The target is a putative NAD(P)H nitroreductase from Chromatiales.

Target sequence: MNLIEFLIQRQSTPAKYLIEPAPSHEELKQLMAAAESAPDHGALKPWRFLVISGSARYALGELFVQALLQRAPHTEPDLLERERERALRAPMLVAAIARLDHAHQKVPATEQFIAAAIATHQLMLAANHLGYGTIWLTGSRVYDRQVMSRLGLAPEEELIGLINIGTVAPTAPSKQPQRRKSDVTYWTGE

Starting minibinder sequence: GRSWREILAEFIDLLDEMPGIDIEVFGRAEDILKSSGSSREFFRNLFEEFKDDDRILSSIIAGLDNMPFFRDAFPEPVREFRELVERR

Modelled complex:
Amino acid sequence: MNLIEFLIQRQSTPAKYLIEPAPSHEELKQLMAAAESAPDHGALKPWRFLVISGSARYALGELFVQALLQRAPHTEPDLLERERERALRAPMLVAAIARLDHAHQKVPATEQFIAAAIATHQLMLAANHLGYGTIWLTGSRVYDRQVMSRLGLAPEEELIGLINIGTVAPTAPSKQPQRRKSDVTYWTGE
Amino acid sequence: GRSWREILAEFIDLLDEMPGIDIEVFGRAEDILKSSGSSREFFRNLFEEFKDDDRILSSIIAGLDNMPFFRDAFPEPVREFRELVERR
């Protein structure tokens, strides 16, 4: 498969179909190296990654439940259990973190966010190339400052997603998404 | 084969990973599934529950587009759901 076909065929794999093994330590190094090539105005590298795997996922699940109870104290127990299991679906989660410098004289925070997102996507493409499935998940837990703080994010840092990574289960459905064409127009100078 | 309830339970389960769908919305969709007697009734009740929330309805439609197995499993209920969303 050539590179263009690889990019065209890229799809998310739902976290319930991501199973062991997760990327090895050496493969994680390759994923991080791929992220380093992101276009990055000012070479700021306004990102970092926090790897959550193995038993650490249970602590993350407890954190999600605690944060949900703060946001919605009357949440029913079965929904709390579902919130907990979000951390346990894939064998590995990578927290993608934007490290923002709002005082930067030349590079606006918007461009710093963009660079962090590109670095994150580079990581995901590298994982797909190594044969892993991925999905970039967000939701209220990702925007929750309590979750960010408990994961060790500084006040100027933003959690931009939880990249779930694992081996694609044999039971995963064959993907044939119906893609909408991009809106492409040509500006004539008028 | 799987029953219509099992298929739609999987749909809701996967929809929960879509932007704009969160734990509260998942819980309401699950309750609708439990109280519905058919796939057609499920999609009608789903529309009635979320008809005032464009973001949720758009995310459900996107889920059906991104996971065509579920759309294709329930062609008439899904068509009717799309028509209701469109006319709203």

All structures and binding outcomes described here are computed, and none has been measured in the laboratory.

Q: The starting design is the first parent, the best design so far, against which a candidate is judged. Its Gly27, in helix 2, only grazes target Leu79. What does Gly27Trp do?

A: The candidate comes out far behind in the prediction, with no reliable binding pose. There is probably too little room beside Leu79 to replace a hydrogen with a bulky indole side chain.

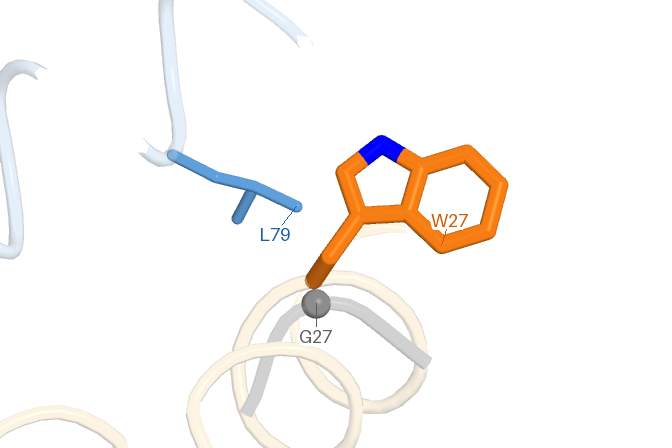
Gly27Trp is shown near target Leu79, with the old side chain gray, the new one orange and the target blue. The close-ups each come from a single predicted structure, whose polar contacts are dashed; the discussion ignores those that don't recur across predictions.

Q: Neither Ile12 in the binder's helix 1 nor Asp31 in helix 2 touches the target consistently. How does Ile12Val+Asp31Lys fare?

A: Predicted affinity increases greatly, and this candidate becomes the parent. Lys31 forms a salt bridge with target Glu76, and binder Glu17 gains a hydrogen bond to the backbone of target Lys16. Val12 still has no lasting contact. The charge reversal is the likelier cause, although neither mutation is tested alone.

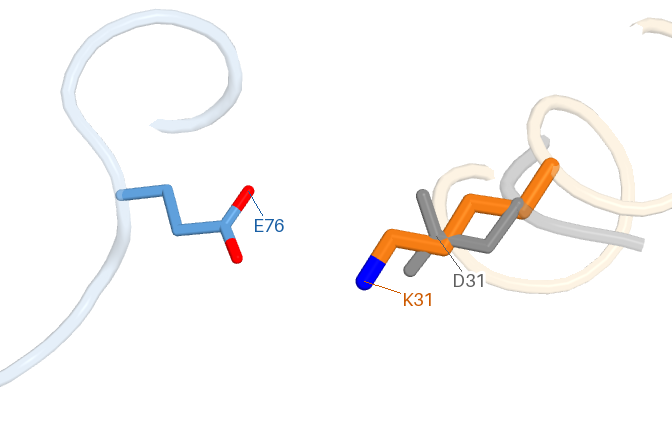
Asp31Lys is shown with target Glu76.

Q: Binder Ile23, in helix 2, rests against target Leu68, Leu79 and Arg82, while Pro68, in helix 5, brushes target Ser174, Lys175 and Gln176. What follows from Ile23Glu+Pro68Ser?

A: The pair is predicted to be very damaging, and the binder cannot be placed with confidence. A carboxylate among leucines is probably costly, and losing proline may loosen helix 5, but the two effects cannot be separated.

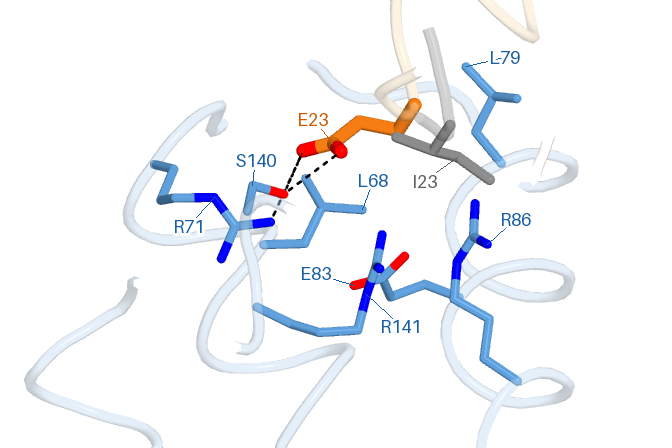
Ile23Glu is shown with target Leu68, Leu79, Glu83 and nearby residues.

Q: Binder Asp13, in helix 1, forms salt bridges with target Lys16 and Arg82. Asp16, in the following loop, pairs with target Arg82, Arg86 and Arg89. What is the effect of Asp13Ile+Asp16His?

A: Predicted affinity decreases sharply, and no dependable pose emerges. Isoleucine is nonpolar and histidine mostly neutral, so this positive patch of the target probably loses much of the charge that balances it.

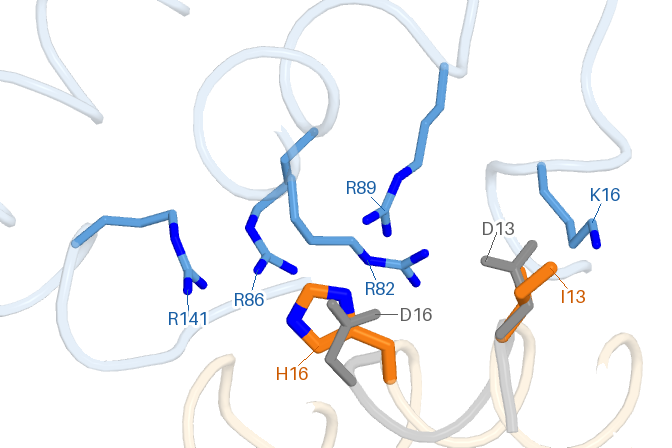
Asp13Ile+Asp16His is overlaid on the parent's pose near target Lys16, Arg82, Arg86 and Arg89.

Q: The binder's loop residue Glu17 lies against target Pro14, Ala15 and Leu137, hydrogen-bonds to the backbone of Ala15 and Lys16, and pairs with Arg89. Binder Phe26, in helix 2, leans on target Leu79 and Arg82. How does Glu17Asp+Phe26Val compare?

A: It is computed to be highly unfavorable, with no trustworthy model of the complex. Aspartate may be too short to reach glutamate's partners, and valine covers less surface than an aromatic ring. Either mutation or both could be responsible.

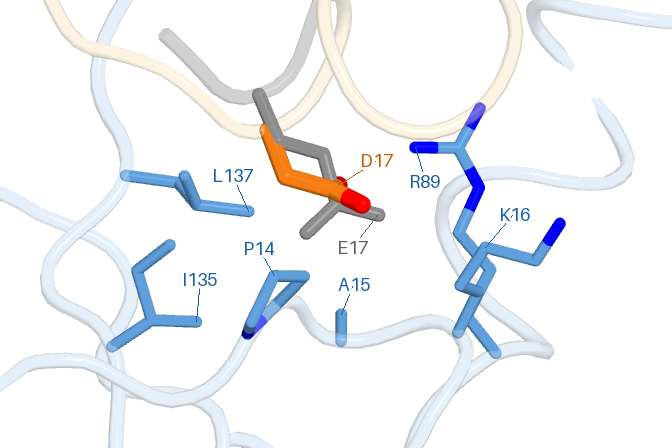
Glu17Asp is overlaid on the parent's pose near target Pro14, Ala15, Lys16, Arg89 and Leu137.

Q: Binder Phe26 sits against target Leu79 and Arg82, and Asn66, in helix 4, makes glancing contact with target Gln178. What happens with Phe26Trp+Asn66Ser?

A: The modelled interface improves, and both mutations are carried forward. Trp26 keeps the same partners, while the backbone of Ser66 hydrogen-bonds to that of target Gln176. The larger ring may cover its patch better, and the small serine may let the chains approach, but their separate contributions are unknown.

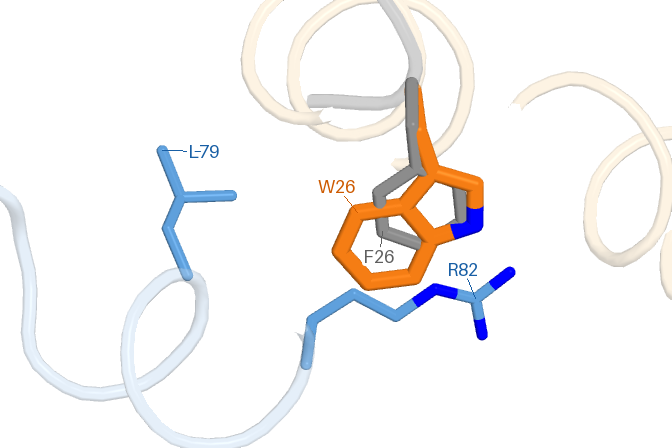
Phe26Trp is shown with target Leu79 and Arg82.

Q: Phe69, in the binder's helix 5, has no consistent contact with the target. What does Phe69Val do?

A: The candidate comes out ahead in the prediction and becomes the parent. Val69 nestles against target Pro173, suggesting that a compact hydrophobic side chain fits beside this target loop better than a large ring.

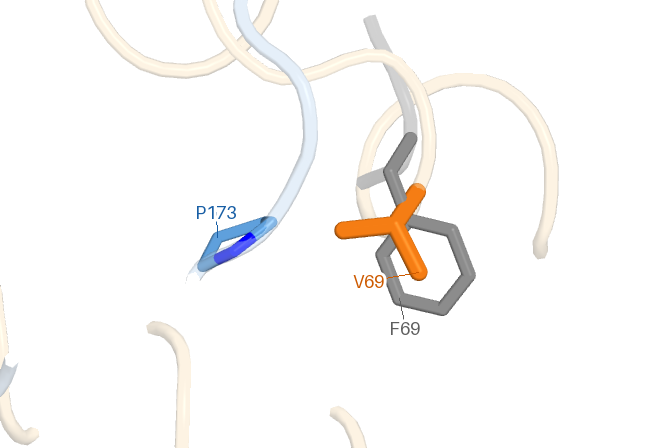
Phe69Val is shown with target Pro173.

Q: Binder Asp16 forms salt bridges with target Arg82, Arg86 and Arg89, and its backbone hydrogen-bonds to Arg86. How does Asp16Glu fare?

A: The modelled interface deteriorates markedly. Glu16 keeps the salt bridges and lies against Arg82 and Arg86, but its backbone hydrogen bond is gone, as is the one from binder Glu17 to target Lys16. The extra methylene may displace the binder's loop, so matching the charge appears insufficient.

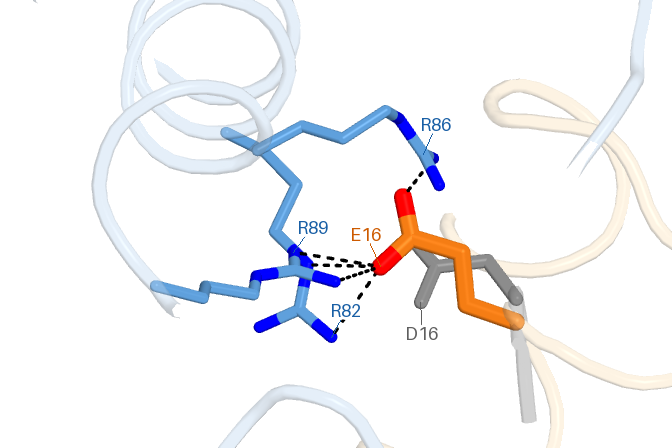
Asp16Glu is shown with target Arg82, Arg86 and Arg89.

Q: Binder Asp13 pairs with target Lys16 and Arg82, and its backbone also hydrogen-bonds to Arg82. Binder Ser66 shares a backbone hydrogen bond with target Gln176. What follows from Asp13Glu+Ser66Met?

A: Predicted affinity decreases greatly. Glu13 scarcely reaches its former partners, the bond to Gln176 disappears, and binder Glu10 and Leu14 lose contact with target Tyr17. Binder Met66 and Met67 now touch target Pro14, apparently without compensating. Helix 1 may have shifted, through either mutation or both.

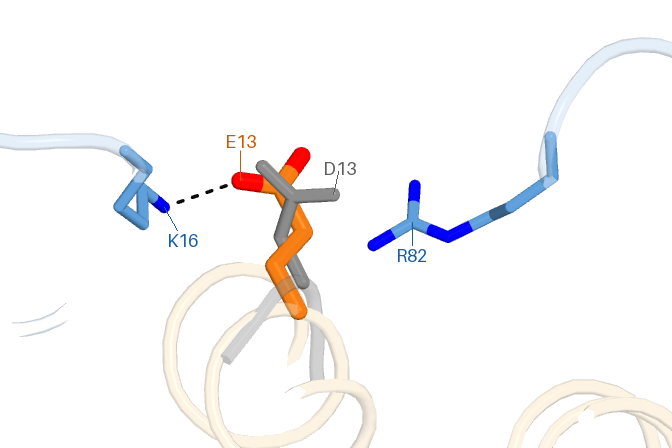
Asp13Glu is shown with target Lys16 and Arg82.

Q: With binder Asp16 held among target Arg82, Arg86 and Arg89, what is the effect of Asp16Gly?

A: The mutation is predicted to be severely damaging. Gly16 merely skims Arg86, and binder Glu17 loses its packing against target Leu137. Binder Asp13 picks up a salt bridge with Arg89, but that seems a poor substitute for the missing carboxylate.

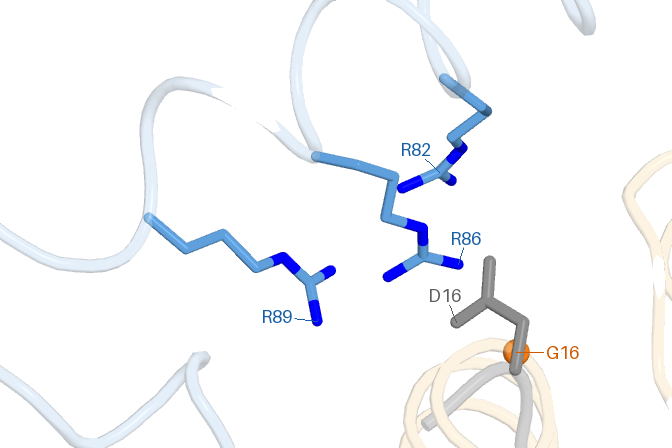
Asp16Gly is shown with target Arg82, Arg86 and Arg89.

Q: Binder Trp26 covers target Leu79 and Arg82, and Ser66 bonds through its backbone to target Gln176. How does Trp26Tyr+Ser66Phe compare?

A: It comes out behind in the prediction. Tyr26 retains the packing and adds a hydrogen bond to Arg82. Phe66 reaches target Ser12, Pro14 and Ile135, and its backbone now bonds to Gln178. However, binder Glu10 and Asp13 lose hydrogen bonds to target Tyr17 and Arg82, respectively, and binder Leu14 leaves target Lys16. These losses along helix 1 may outweigh the gains.

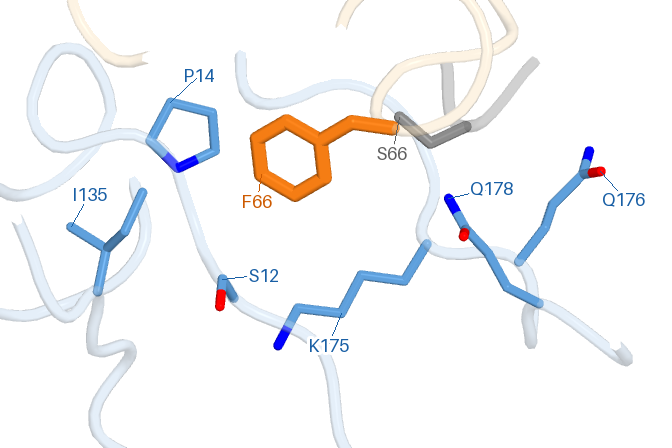
Ser66Phe is shown with target Ser12, Pro14, Ile135, Gln176 and Gln178.

Q: Glu10, in the binder's helix 1, hydrogen-bonds to target Tyr17. What happens with Glu10Asp?

A: The mutation is computed to be unfavorable. Asp10 trades Tyr17 for a salt bridge with target Lys16, while binder Glu17 and Asp22 lose hydrogen bonds to the target backbone at Lys16 and Ser140, respectively. The shorter acid probably cannot span the distance to the tyrosine.

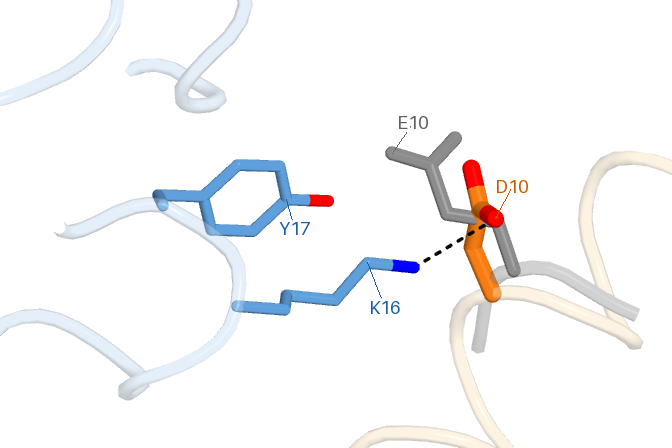
Glu10Asp is shown with target Lys16 and Tyr17.

Q: The ring of binder Trp26 lies against target Leu79 and Arg82. What does Trp26Asp do?

A: Predicted affinity decreases steeply. Asp26 forms salt bridges with target Arg82 and Arg86, but the ring's packing is lost, along with some contacts of binder Asp13 and Glu17. Despite the nearby positive charges, this position seems to need nonpolar surface more than another acid.

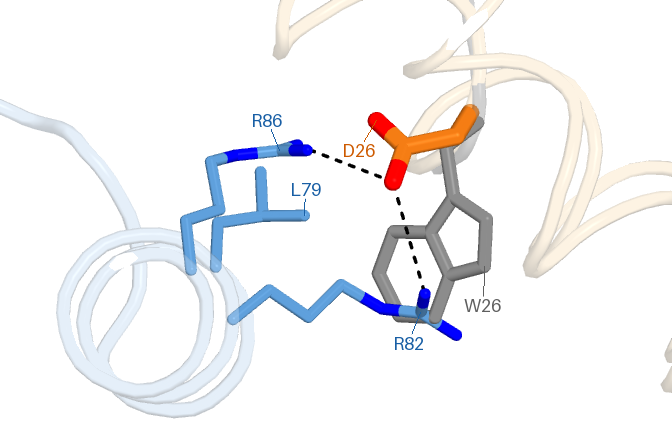
Trp26Asp is shown with target Leu79, Arg82 and Arg86.

Q: The binder's loop residue Asp22 hydrogen-bonds to target Ser140 and pairs with Arg141, while lying near the like-charged Glu83. Binder Met67, in another loop, rests on target Lys175. How does Asp22Arg+Met67Gly fare?

A: The candidate falls far behind in the prediction, and its placement on the target is uncertain. Arginine could complement Glu83 but probably repels Arg141, while glycine offers no side chain to Lys175. The loss cannot be assigned to one mutation.

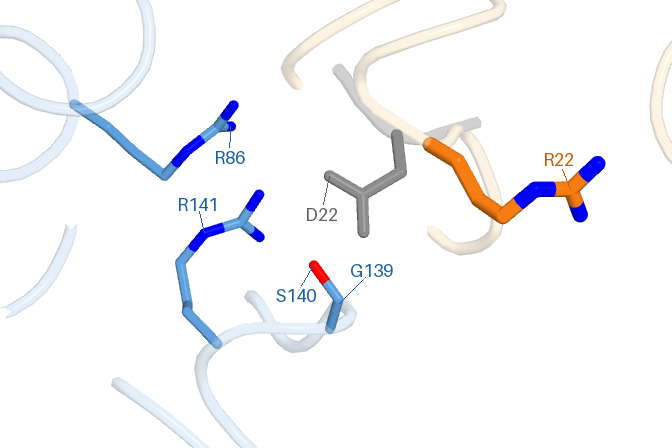
Asp22Arg is overlaid on the parent's pose near target Arg86, Gly139, Ser140 and Arg141.

Q: Between them, binder Asp13 and Asp16 pair with target Lys16, Arg82, Arg86 and Arg89. What follows from Asp13Tyr+Asp16Ser?

A: The combination is computed to be strongly unfavorable and yields no convincing pose. Hydroxyl groups can form hydrogen bonds, but they probably cannot replace negative charges against so basic a surface.

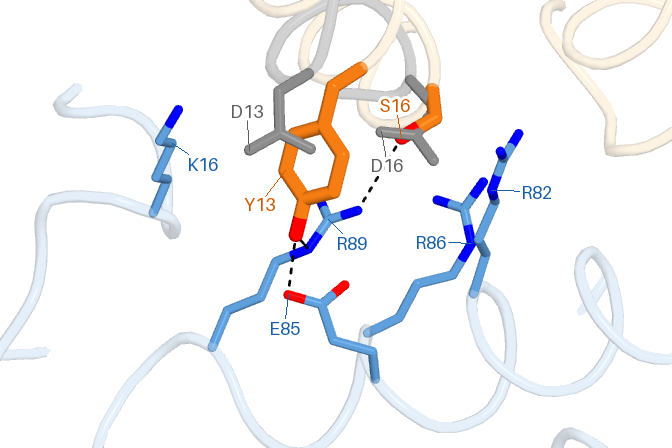
Asp13Tyr+Asp16Ser is shown with target Lys16, Arg82, Glu85, Arg86 and Arg89.

The best design of the series carries Ile12Val+Phe26Trp+Asp31Lys+Asn66Ser+Phe69Val. It comes out far ahead of the start in the prediction, with a confidently modelled interface.

Final sequence: GRSWREILAEFVDLLDEMPGIDIEVWGRAEKILKSSGSSREFFRNLFEEFKDDDRILSSIIAGLDSMPVFRDAFPEPVREFRELVERR

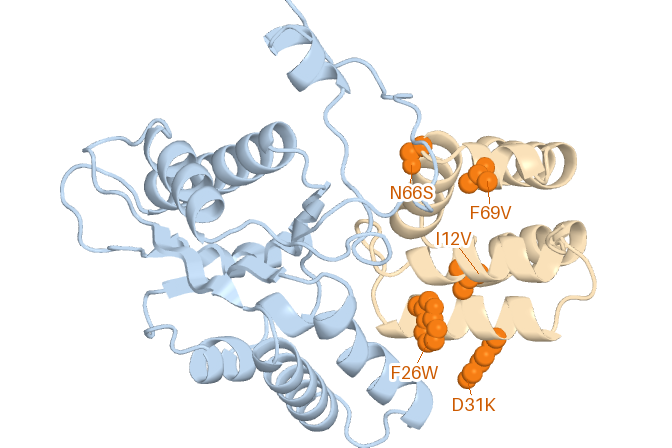
The final complex is shown with the target pale blue, the binder pale orange and the side chains that differ from the start as orange spheres.

Against this target, the predictions favor acids of particular lengths. Binder Asp13, Asp16 and Glu17 meet the basic patch of target Lys16, Arg82, Arg86 and Arg89. Binder Glu10 reaches target Tyr17, and Asp22 engages target Ser140 and Arg141. The evidence is clearest for Asp16 and Glu10, since the others are changed only alongside a second mutation.

In helix 2, the models favor hydrophobic Ile23 and aromatic Trp26 against target Leu79 and Arg82, with positive Lys31 facing target Glu76. Along the target loop from Pro173 to Gln176, they favor small Ser66 and compact Val69 flanking the binder's Met67 and Pro68.

The predictions argue against great bulk at binder position 27, an acid at 26 and probably 23, and removing or resizing the interface acids. Large side chains at 66 are also suspect, as their new contacts come with losses along helix 1.